The target is small ribosomal subunit protein uS10 from Cryptophyceae.

Target sequence: MLGKERSSDEKKKEHIRIILASRKIRSLEKICKDIIYKGKIKNIKVKGPVKVPTKILKITTRKSPCGEGTNTWDMFEIRIHKRILDLFSSKNNAKQITSIKIEPGVDIQVSTIEKKTKKKSSESN

Starting nanobody, numbered sequentially along the chain: QVQLVESGGGLVQAGGSLRLSCAASGFSVSSAFIAWYRQAPGKEREWVAAIFIRFDVEKYADSVKGRFTISRDNAKNTVYLQMNSLKPEDTAVYYCYVKGKGSYWGQGTQVTVSA

Here is the predicted structure of the unmutated complex.
Amino acid sequence: MLGKERSSDEKKKEHIRIILASRKIRSLEKICKDIIYKGKIKNIKVKGPVKVPTKILKITTRKSPCGEGTNTWDMFEIRIHKRILDLFSSKNNAKQITSIKIEPGVDIQVSTIEKKTKKKSSESN
Amino acid sequence: QVQLVESGGGLVQAGGSLRLSCAASGFSVSSAFIAWYRQAPGKEREWVAAIFIRFDVEKYADSVKGRFTISRDNAKNTVYLQMNSLKPEDTAVYYCYVKGKGSYWGQGTQVTVSA
């Protein structure tokens, strides 16, 4: 079985992007570490984690203008932290790495970035 | 386009229960921040309960904790507010609210709790 030197195998590595989002930074960091660790074990190139600016979803009830009790109603906010990891691997290896137990409250999105490396490349990229 | 349609309001005696429904179209309830607000006559609209499934958020205003429960049915793309142990001060128009790409409000459903 001599598939090792197939040139298409080297070119068939896909750019897989993993987007992790959560309110819980500790859970987010833990999952990032797990993915990076599994990538190291499988000799997969992993770029990241890239920190995305925290999105704040803020819901406020306007203070009552009638002055009944004049109580300030609590501001309700959700802080969403996001991390991006890029994997450069075959689909099978990526499946194995992303087959992890996700804690409640962590959103994971996995997508494949279409790569057309055979296109005529410009001078410097 | 996003649409929210509330239903399930009505007249109920104090101590009773009602379940409000918010049927959504144009987005998935599983991917959005959804809340219930209410507005009593002569008062400002106030927040009641919220759900954001993606991030494990389920929160309630102190005045309704233990009595109201927010839930959803993804197959029907509908969010519910189960209201138990209703009090006259719960009388209000109840509105469904969604925050996604934009902010959207339903038309409201009247809830009246008689003593």
């Amino acid at each position: 079985m001599l598939g090792k030197e197939r040139s298409s195998d080297e070119k068939k590595k896909e750019h897989i992007r993993i987007i992790l989002a959560s309110r819980k930074i500790r859970s987010l960091e833990k999952i990032c570490k797990d993915i990076i660790y599994k990538g190291k074990i499988k000799n997969i190139k992993v770029k990241g984690p890239v920190k995305v600016p925290t999105k704040i979803l803020k819901i406020t009830t306007r203070k009552s203008p009638c002055g009944e009790g004049t109580n300030t109603w609590d501001m309700f906010e959700i802080r969403i932290h996001k991390r991006i990891l890029d994997l450069f691997s075959s689909k099978n290896n990526a499946k194995q790495i992303t087959s992890i137990k996700i804690e409640p409250g962590v959103d994971i999105q996995v997508s494949t970035i279409e790569k057309k490396t055979k296109k005529k490349s410009s001078e410097s990229n | 386009q996003v649409q929210l349609v509330e239903s399930g309001g009505g007249l109920v005696q104090a101590g009773g229960s009602l379940r409000l429904s918010c049927a959504a179209s144009g987005f998935s309830v599983s991917s959005a921040f959804i809340a219930w607000y209410r507005q009593a006559p002569g008062k400002e609209r106030e927040w009641v309960a919220a759900i954001f499934i993606r991030f494990d958020v389920e929160k309630y205003a102190d005045s309704v904790k233990g009595r109201f429960t927010i839930s959803r049915d993804n197959a029907k793309n509908t969010v519910y507010l189960q209201m138990n142990s209703l009090k006259p001060e719960d009388t209000a128009v109840y509105y469904c609210y969604v925050k996604g790409k934009g902010s959207y409000w339903g038309q409201g459903t009247q809830v009246t709790v008689s003593a």

Nothing here is measured: every structure and every effect on binding is a computed prediction.

## Step 1: F55Y

The predicted grip of the F55Y variant on the target loosens. In the starting design, CDR2 residue Phe55 lies against the target's Ala21, Ser22, Arg23 and Ile80, with a backbone hydrogen bond to Arg23. The variant has no reliable pose, but the added hydroxyl may be hard to accommodate on this largely nonpolar patch.

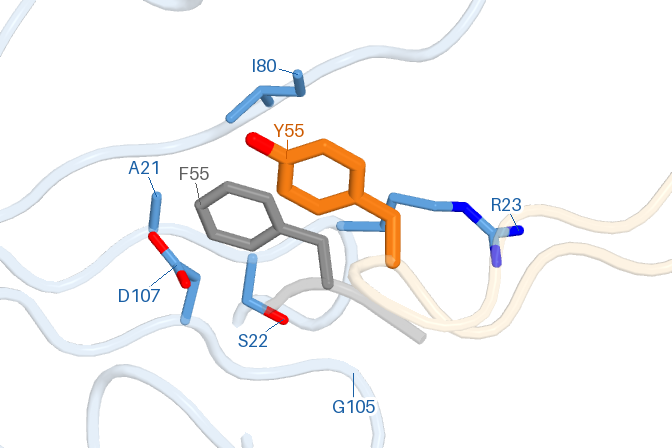
F55Y near target Ala21, Ser22, Arg23 and Ile80, with the old side chain gray, the new one orange and target residues blue. Here and below, any dashes link polar atoms that lie close in one sampled model; only those that persist from model to model count as bonds in the text.

## Step 2: F55S/K99W

The computed affinity of F55S/K99W falls far below that of the starting design, still the current lead. Serine removes the ring at 55, while tryptophan replaces a CDR3 lysine that rests on target Leu57. No dependable pose emerges, and either substitution could be responsible.

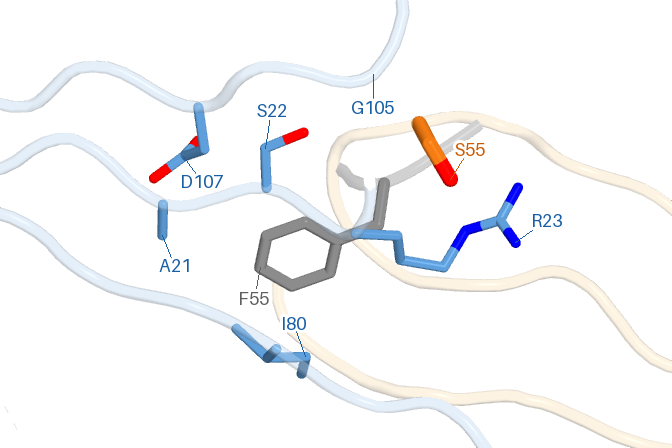
F55S overlaid on the lead's pose, near target Ala21, Ser22, Arg23 and Ile80.

## Step 3: F55I/K99L

Here F55I/K99L is examined, and predicted binding is sharply diminished. Both new side chains are hydrophobic, yet the variant cannot be placed with confidence. Hydrophobicity alone seems insufficient to replace the original pair.

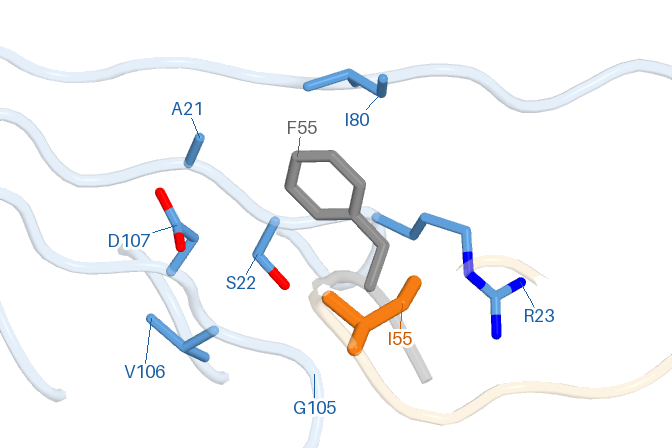
F55I overlaid on the lead's pose, near target Ala21, Arg23 and Ile80.

## Step 4: F55M

F55M registers as strongly unfavorable for modelled binding, and its pose is uncertain. As a lone substitution, it shows how sensitive position 55 is. A flexible methionine presumably cannot reproduce the broad face that phenylalanine presents to target residues 21–23 and Ile80.

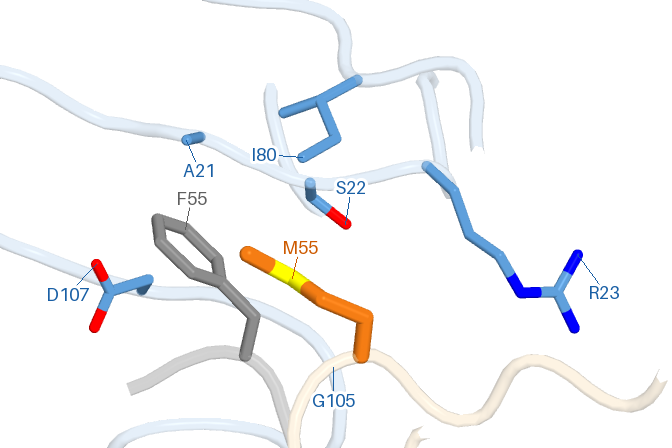
F55M near target Ala21, Ser22, Arg23 and Ile80.

## Step 5: R54Y/F55L

R54Y/F55L probably leaves the binder holding the target less tightly, according to the prediction. It removes both the charge that lets CDR2 Arg54 form a salt bridge with target Asp107 and the neighboring ring. Without a trustworthy pose, any replacement contacts are unknown.

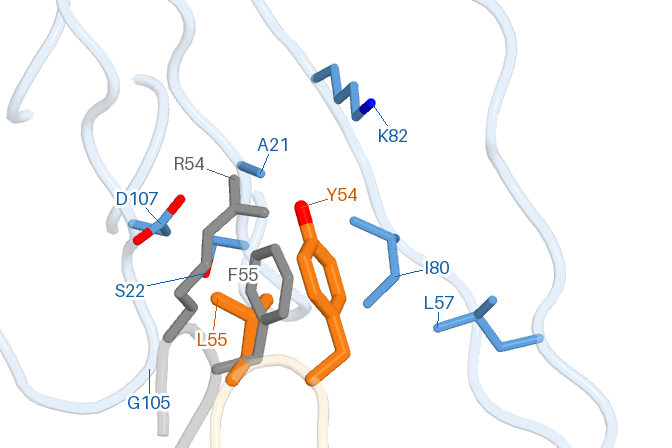
R54Y/F55L near target Ala21, Ser22, Ile80 and Asp107.

## Step 6: R54Q/F55L

With R54Q/F55L, the modelled grip loosens greatly and the pose is unresolved. Glutamine can hydrogen-bond but cannot balance the charge of target Asp107. Only position 54 differs from step 5, suggesting that tyrosine is less costly than glutamine beside Leu55.

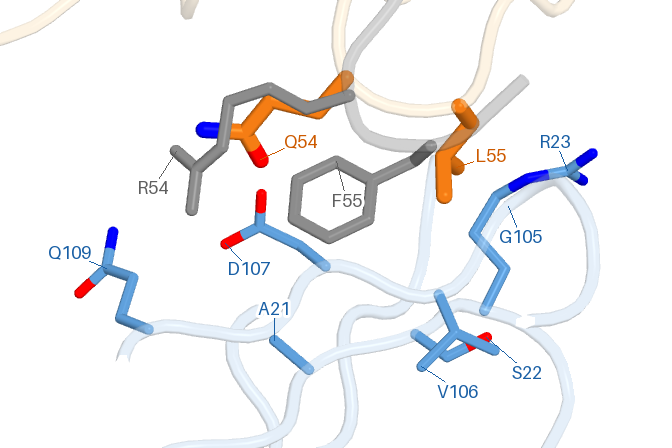
R54Q/F55L overlaid on the lead's pose, near target Ala21, Arg23 and Asp107.

## Step 7: R54M/D56P

The predicted affinity of R54M/D56P trails that of the current lead, with no convincing pose. Methionine forfeits the salt bridge. Proline replaces CDR2 Asp56, which touches target Pro104 and makes a backbone hydrogen bond to target Arg23. Lost charge, a constrained loop or both may be at fault.

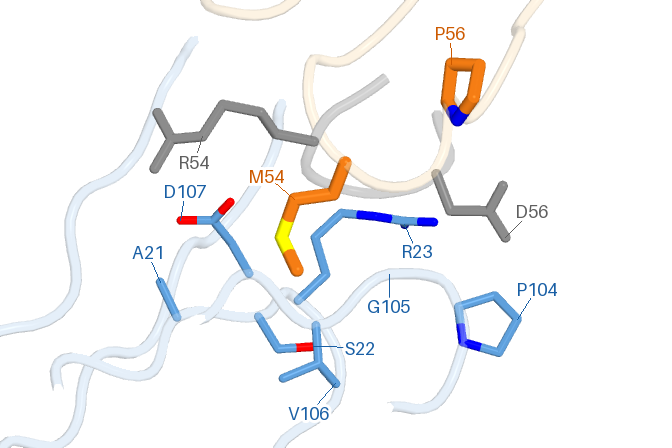
R54M/D56P overlaid on the lead's pose, near target Arg23, Pro104 and Asp107.

## Step 8: F55T

Next is F55T, which diminishes computed binding. Threonine is small and partly polar, and likely covers little of the patch between target Ala21 and Ile80. The unreliable pose offers no reason why it costs less than methionine.

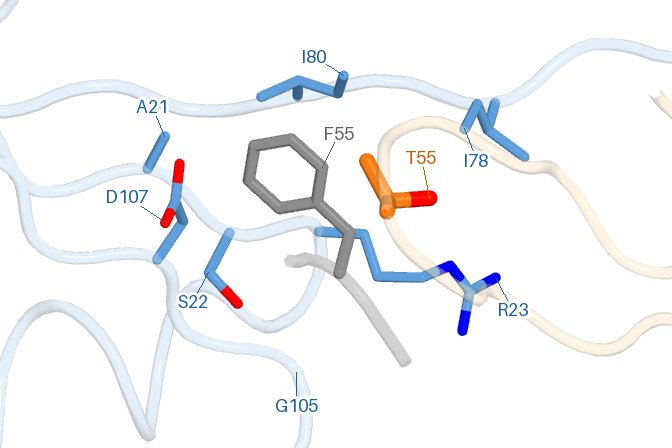
F55T near target Ala21, Ser22, Arg23 and Ile80.

## Step 9: F55L

The predicted effect of F55L alone is strongly unfavorable, again without a settled pose. Leucine keeps the nonpolar character but not the flat ring, so shape appears to matter. It could by itself account for the losses in steps 5 and 6, which therefore say little about the need for Arg54.

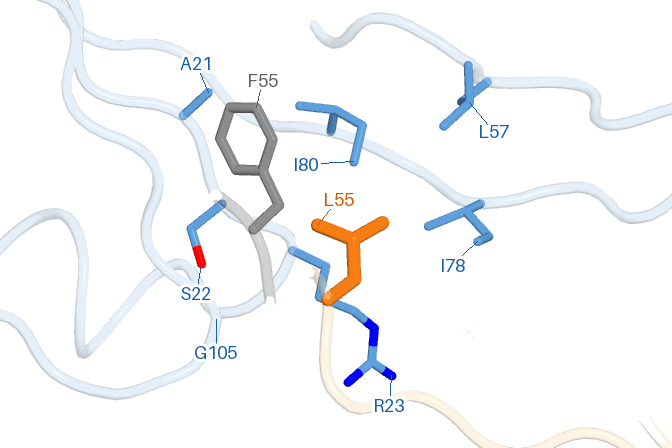
F55L near target Ala21, Ser22, Arg23 and Ile80.

## Step 10: V57W

V57W is expected to leave the binder attached more tightly. CDR2 Val57 touches target Arg23 and Ile78; tryptophan keeps both and also reaches Phe76, plausibly because its larger ring spans more hydrophobic surface.

The pose also shifts. Framework Tyr37 gains hydrogen bonds to target Thr61 and Asp74 and packs against the latter. Meanwhile, binder Phe33 leaves target Leu57 and Ile78, and binder Phe55 leaves Ala21. The benefit may thus reflect the whole rearrangement. This variant becomes the current lead.

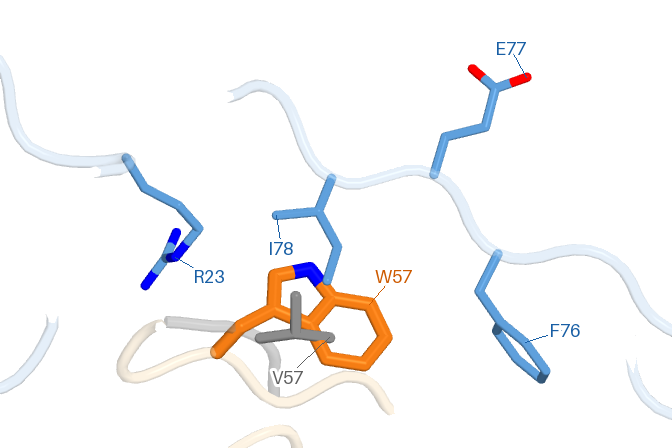
V57W near target Arg23, Phe76 and Ile78, with the old binder overlaid on the new pose.

## Step 11: F33D/Y97W

The computed grip of the F33D/Y97W variant loosens drastically. In the current lead, CDR1 Phe33 sits against target Ile59 and Phe76, and CDR3 Tyr97 against Thr61. A carboxylate is a poor partner for the first two, and tryptophan might crowd the third. No credible pose emerges, and the two effects cannot be separated.

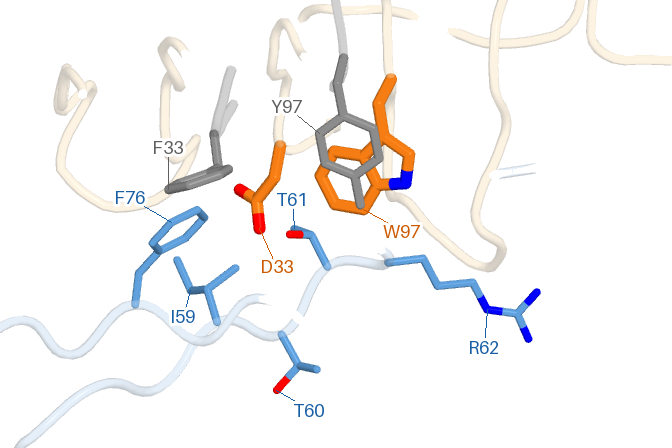
F33D/Y97W near target Ile59, Thr61 and Phe76.

## Step 12: F33T/D56V

F33T/D56V has a predicted affinity far below the current lead's, and an undetermined pose. Threonine shrinks the hydrophobic contact at 33. In the lead, binder Asp56 now also meets target Lys24 and forms a salt bridge with it, which valine cannot do. Either loss could contribute.

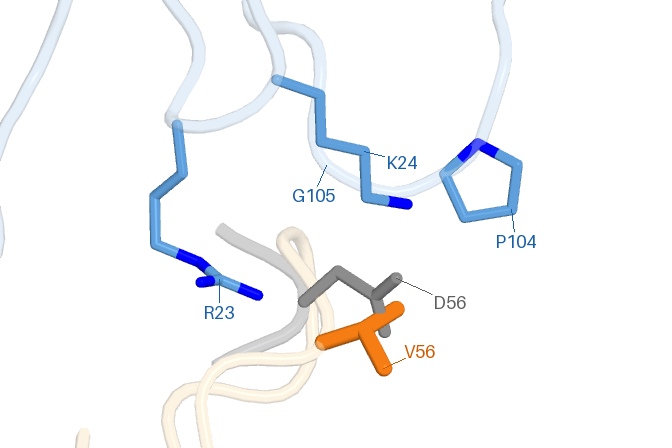
D56V overlaid on the lead's pose, near target Arg23, Lys24 and Pro104.

## Step 13: S30Y

Here the substitution is S30Y, and modelled binding is essentially unaffected. CDR1 Ser30 has no persistent target contact, and tyrosine only grazes target Asp107, probably too peripheral a touch to help. Serine stays.

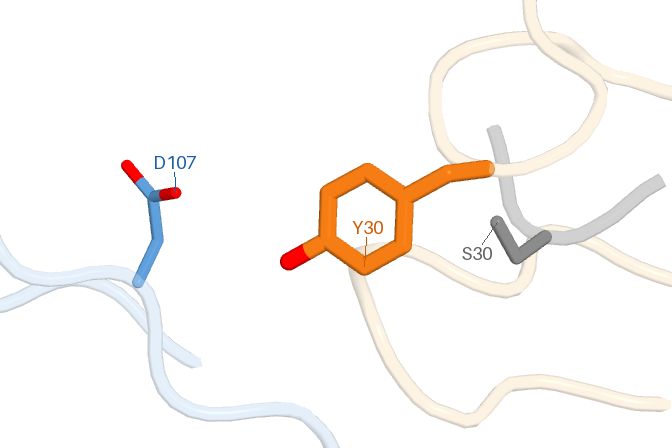
S30Y near target Asp107.

## Step 14: F52Y

F52Y comes out about neutral for predicted binding. Either ring at this CDR2 position nestles against target Leu57, Ile59 and Ile78. The hydroxyl appears tolerated but adds no contact, and Phe52 is retained.

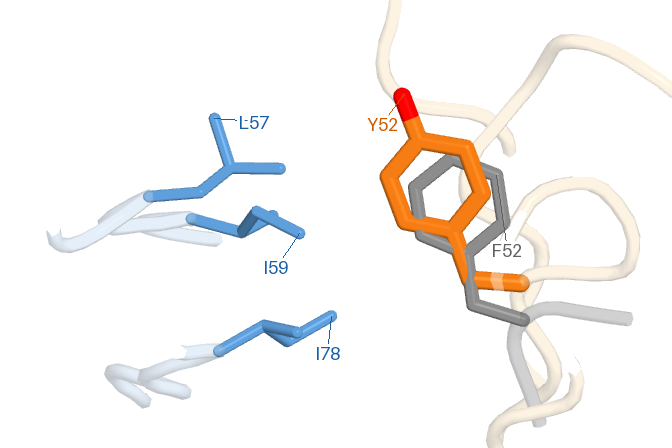
F52Y near target Leu57, Ile59 and Ile78.

## Step 15: D56E/W57F

By the prediction, D56E/W57F probably leaves the binder less tightly bound. Glu56 preserves the backbone hydrogen bond to target Arg23, the Lys24 salt bridge and the Pro104 contact, though not the packing against Lys24. Phe57 keeps target Arg23 and Ile78 but misses Phe76, and framework Trp105 loses target Lys63. The smaller ring is a plausible cause, but it is not isolated, and the lead stands.

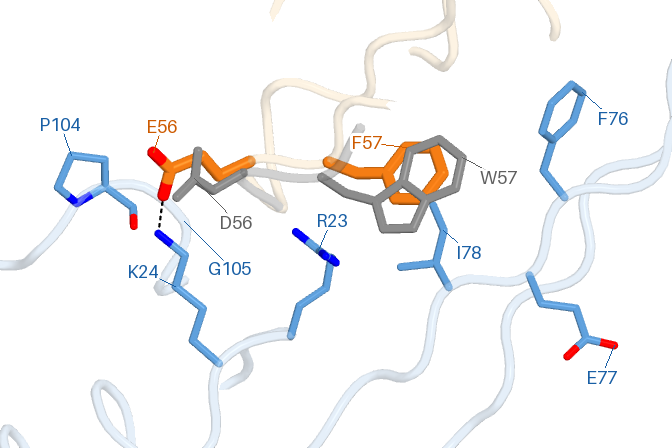
D56E/W57F near target Arg23, Lys24, Phe76, Ile78 and Pro104.

## Step 16: F55W/S103E

The predicted grip of the F55W/S103E variant tightens. In the lead, Phe55 packs only against target Arg23 and Ile80. Trp55 gives up the Arg23 packing but keeps that backbone hydrogen bond, and covers Ala21, Ser22, Ile78, Ile80 and Asp107. In CDR3, Ser103 has no lasting contact, while Glu103 just brushes target Thr60, Thr61 and Arg62.

The broader ring seems the likelier source of the gain, although neither substitution is tested alone. Both carry forward with Trp57 as the current lead.

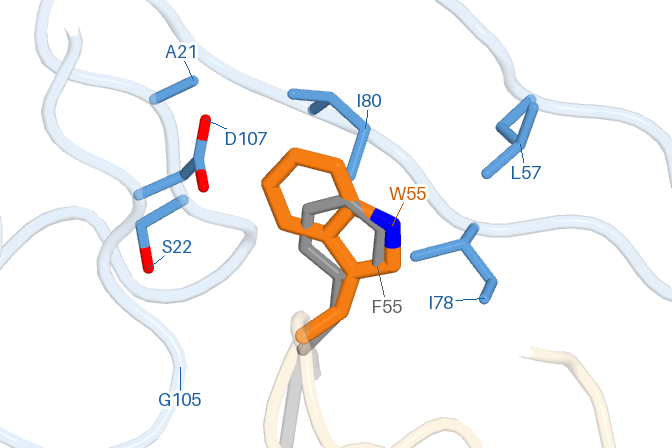
F55W near target Ala21, Ser22, Ile78, Ile80 and Asp107.

## Step 17: E58T

The computed affinity with E58T roughly equals that of the current lead. Neither side chain at this CDR2 position engages the target consistently, which may explain the indifference. Binder Phe33 loses its contact with target Thr61 at no evident cost. Glu58 remains.

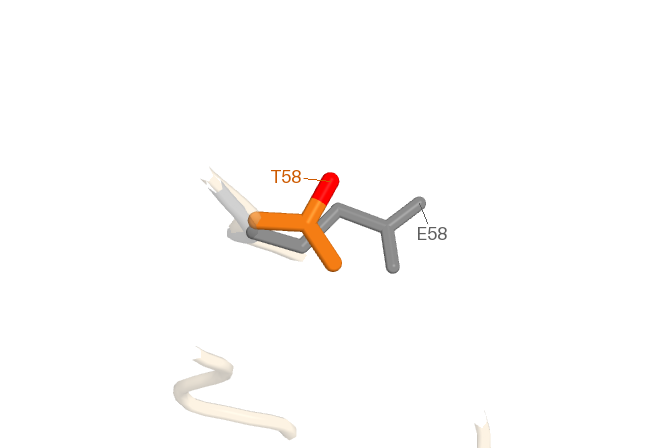
E58T, with no target residue close enough to be drawn.

## Step 18: F52Y

F52Y is examined again, now alongside Trp55 and Glu103, and predicted binding is about unchanged. Both rings still meet target Leu57, Ile59 and Ile78, suggesting that the ring does the work. The lead keeps Phe52.

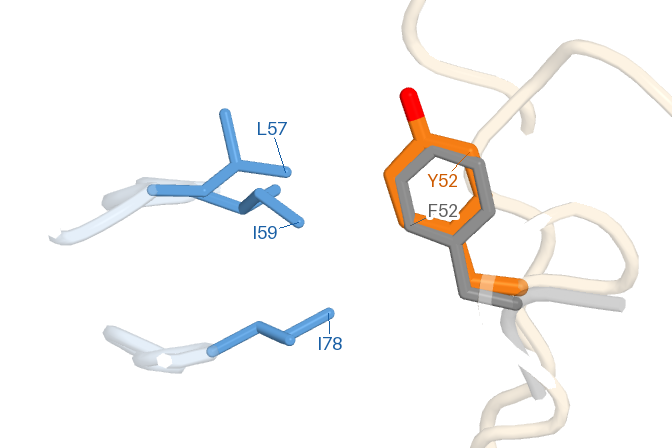
F52Y near target Leu57, Ile59 and Ile78.

## The resulting design

The best design overall is F55W/V57W/S103E. It is predicted to bind far better than the starting nanobody, with moderate confidence in the modelled interface.

Final sequence: QVQLVESGGGLVQAGGSLRLSCAASGFSVSSAFIAWYRQAPGKEREWVAAIFIRWDWEKYADSVKGRFTISRDNAKNTVYLQMNSLKPEDTAVYYCYVKGKGEYWGQGTQVTVSA

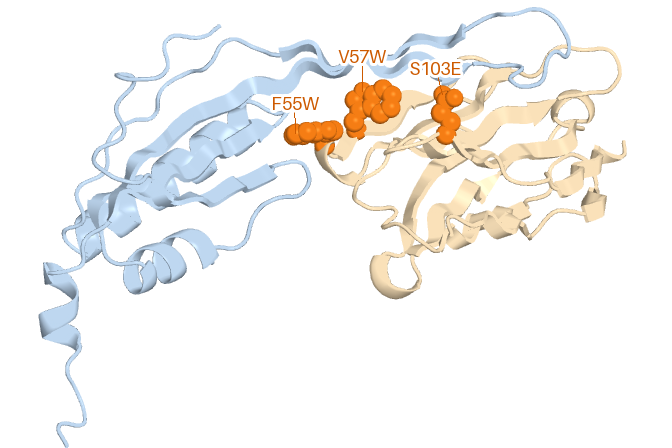
The final complex, with the target pale blue, the binder pale orange and side chains that differ from the start as orange spheres.

## What this target wants

The predictions favor broad aromatic side chains over the target's strand surface around Leu57, Ile59, Phe76, Ile78 and Ile80. CDR2 carries much of the interface. Tryptophan at binder position 57 has the clearest support, spanning target Arg23, Phe76 and Ile78. Tryptophan at 55, favored together with Glu103, covers the patch around target Ala21 and Ile80. Position 52 accepts phenylalanine or tyrosine, while CDR1 Phe33 and framework Trp47 both meet target Phe76.

Polar contacts border this core. Binder Arg54 pairs with target Asp107, and Asp56 with Lys24, while positions 55 and 56 make backbone hydrogen bonds to target Arg23. Binder Tyr37 hydrogen-bonds to target Thr61 and Asp74, Tyr97 rests on Thr61, and Lys99 bonds to the Thr60 backbone. These look worth keeping, although none is changed on its own.

The predictions argue against aliphatic or small polar residues at 55, and against tyrosine there in the starting background. Combinations that remove the ring at 33, shrink the one at 57 or neutralize 54 or 56 also fare poorly. The substitutions tried at the peripheral positions 30 and 58 bring no predicted gain.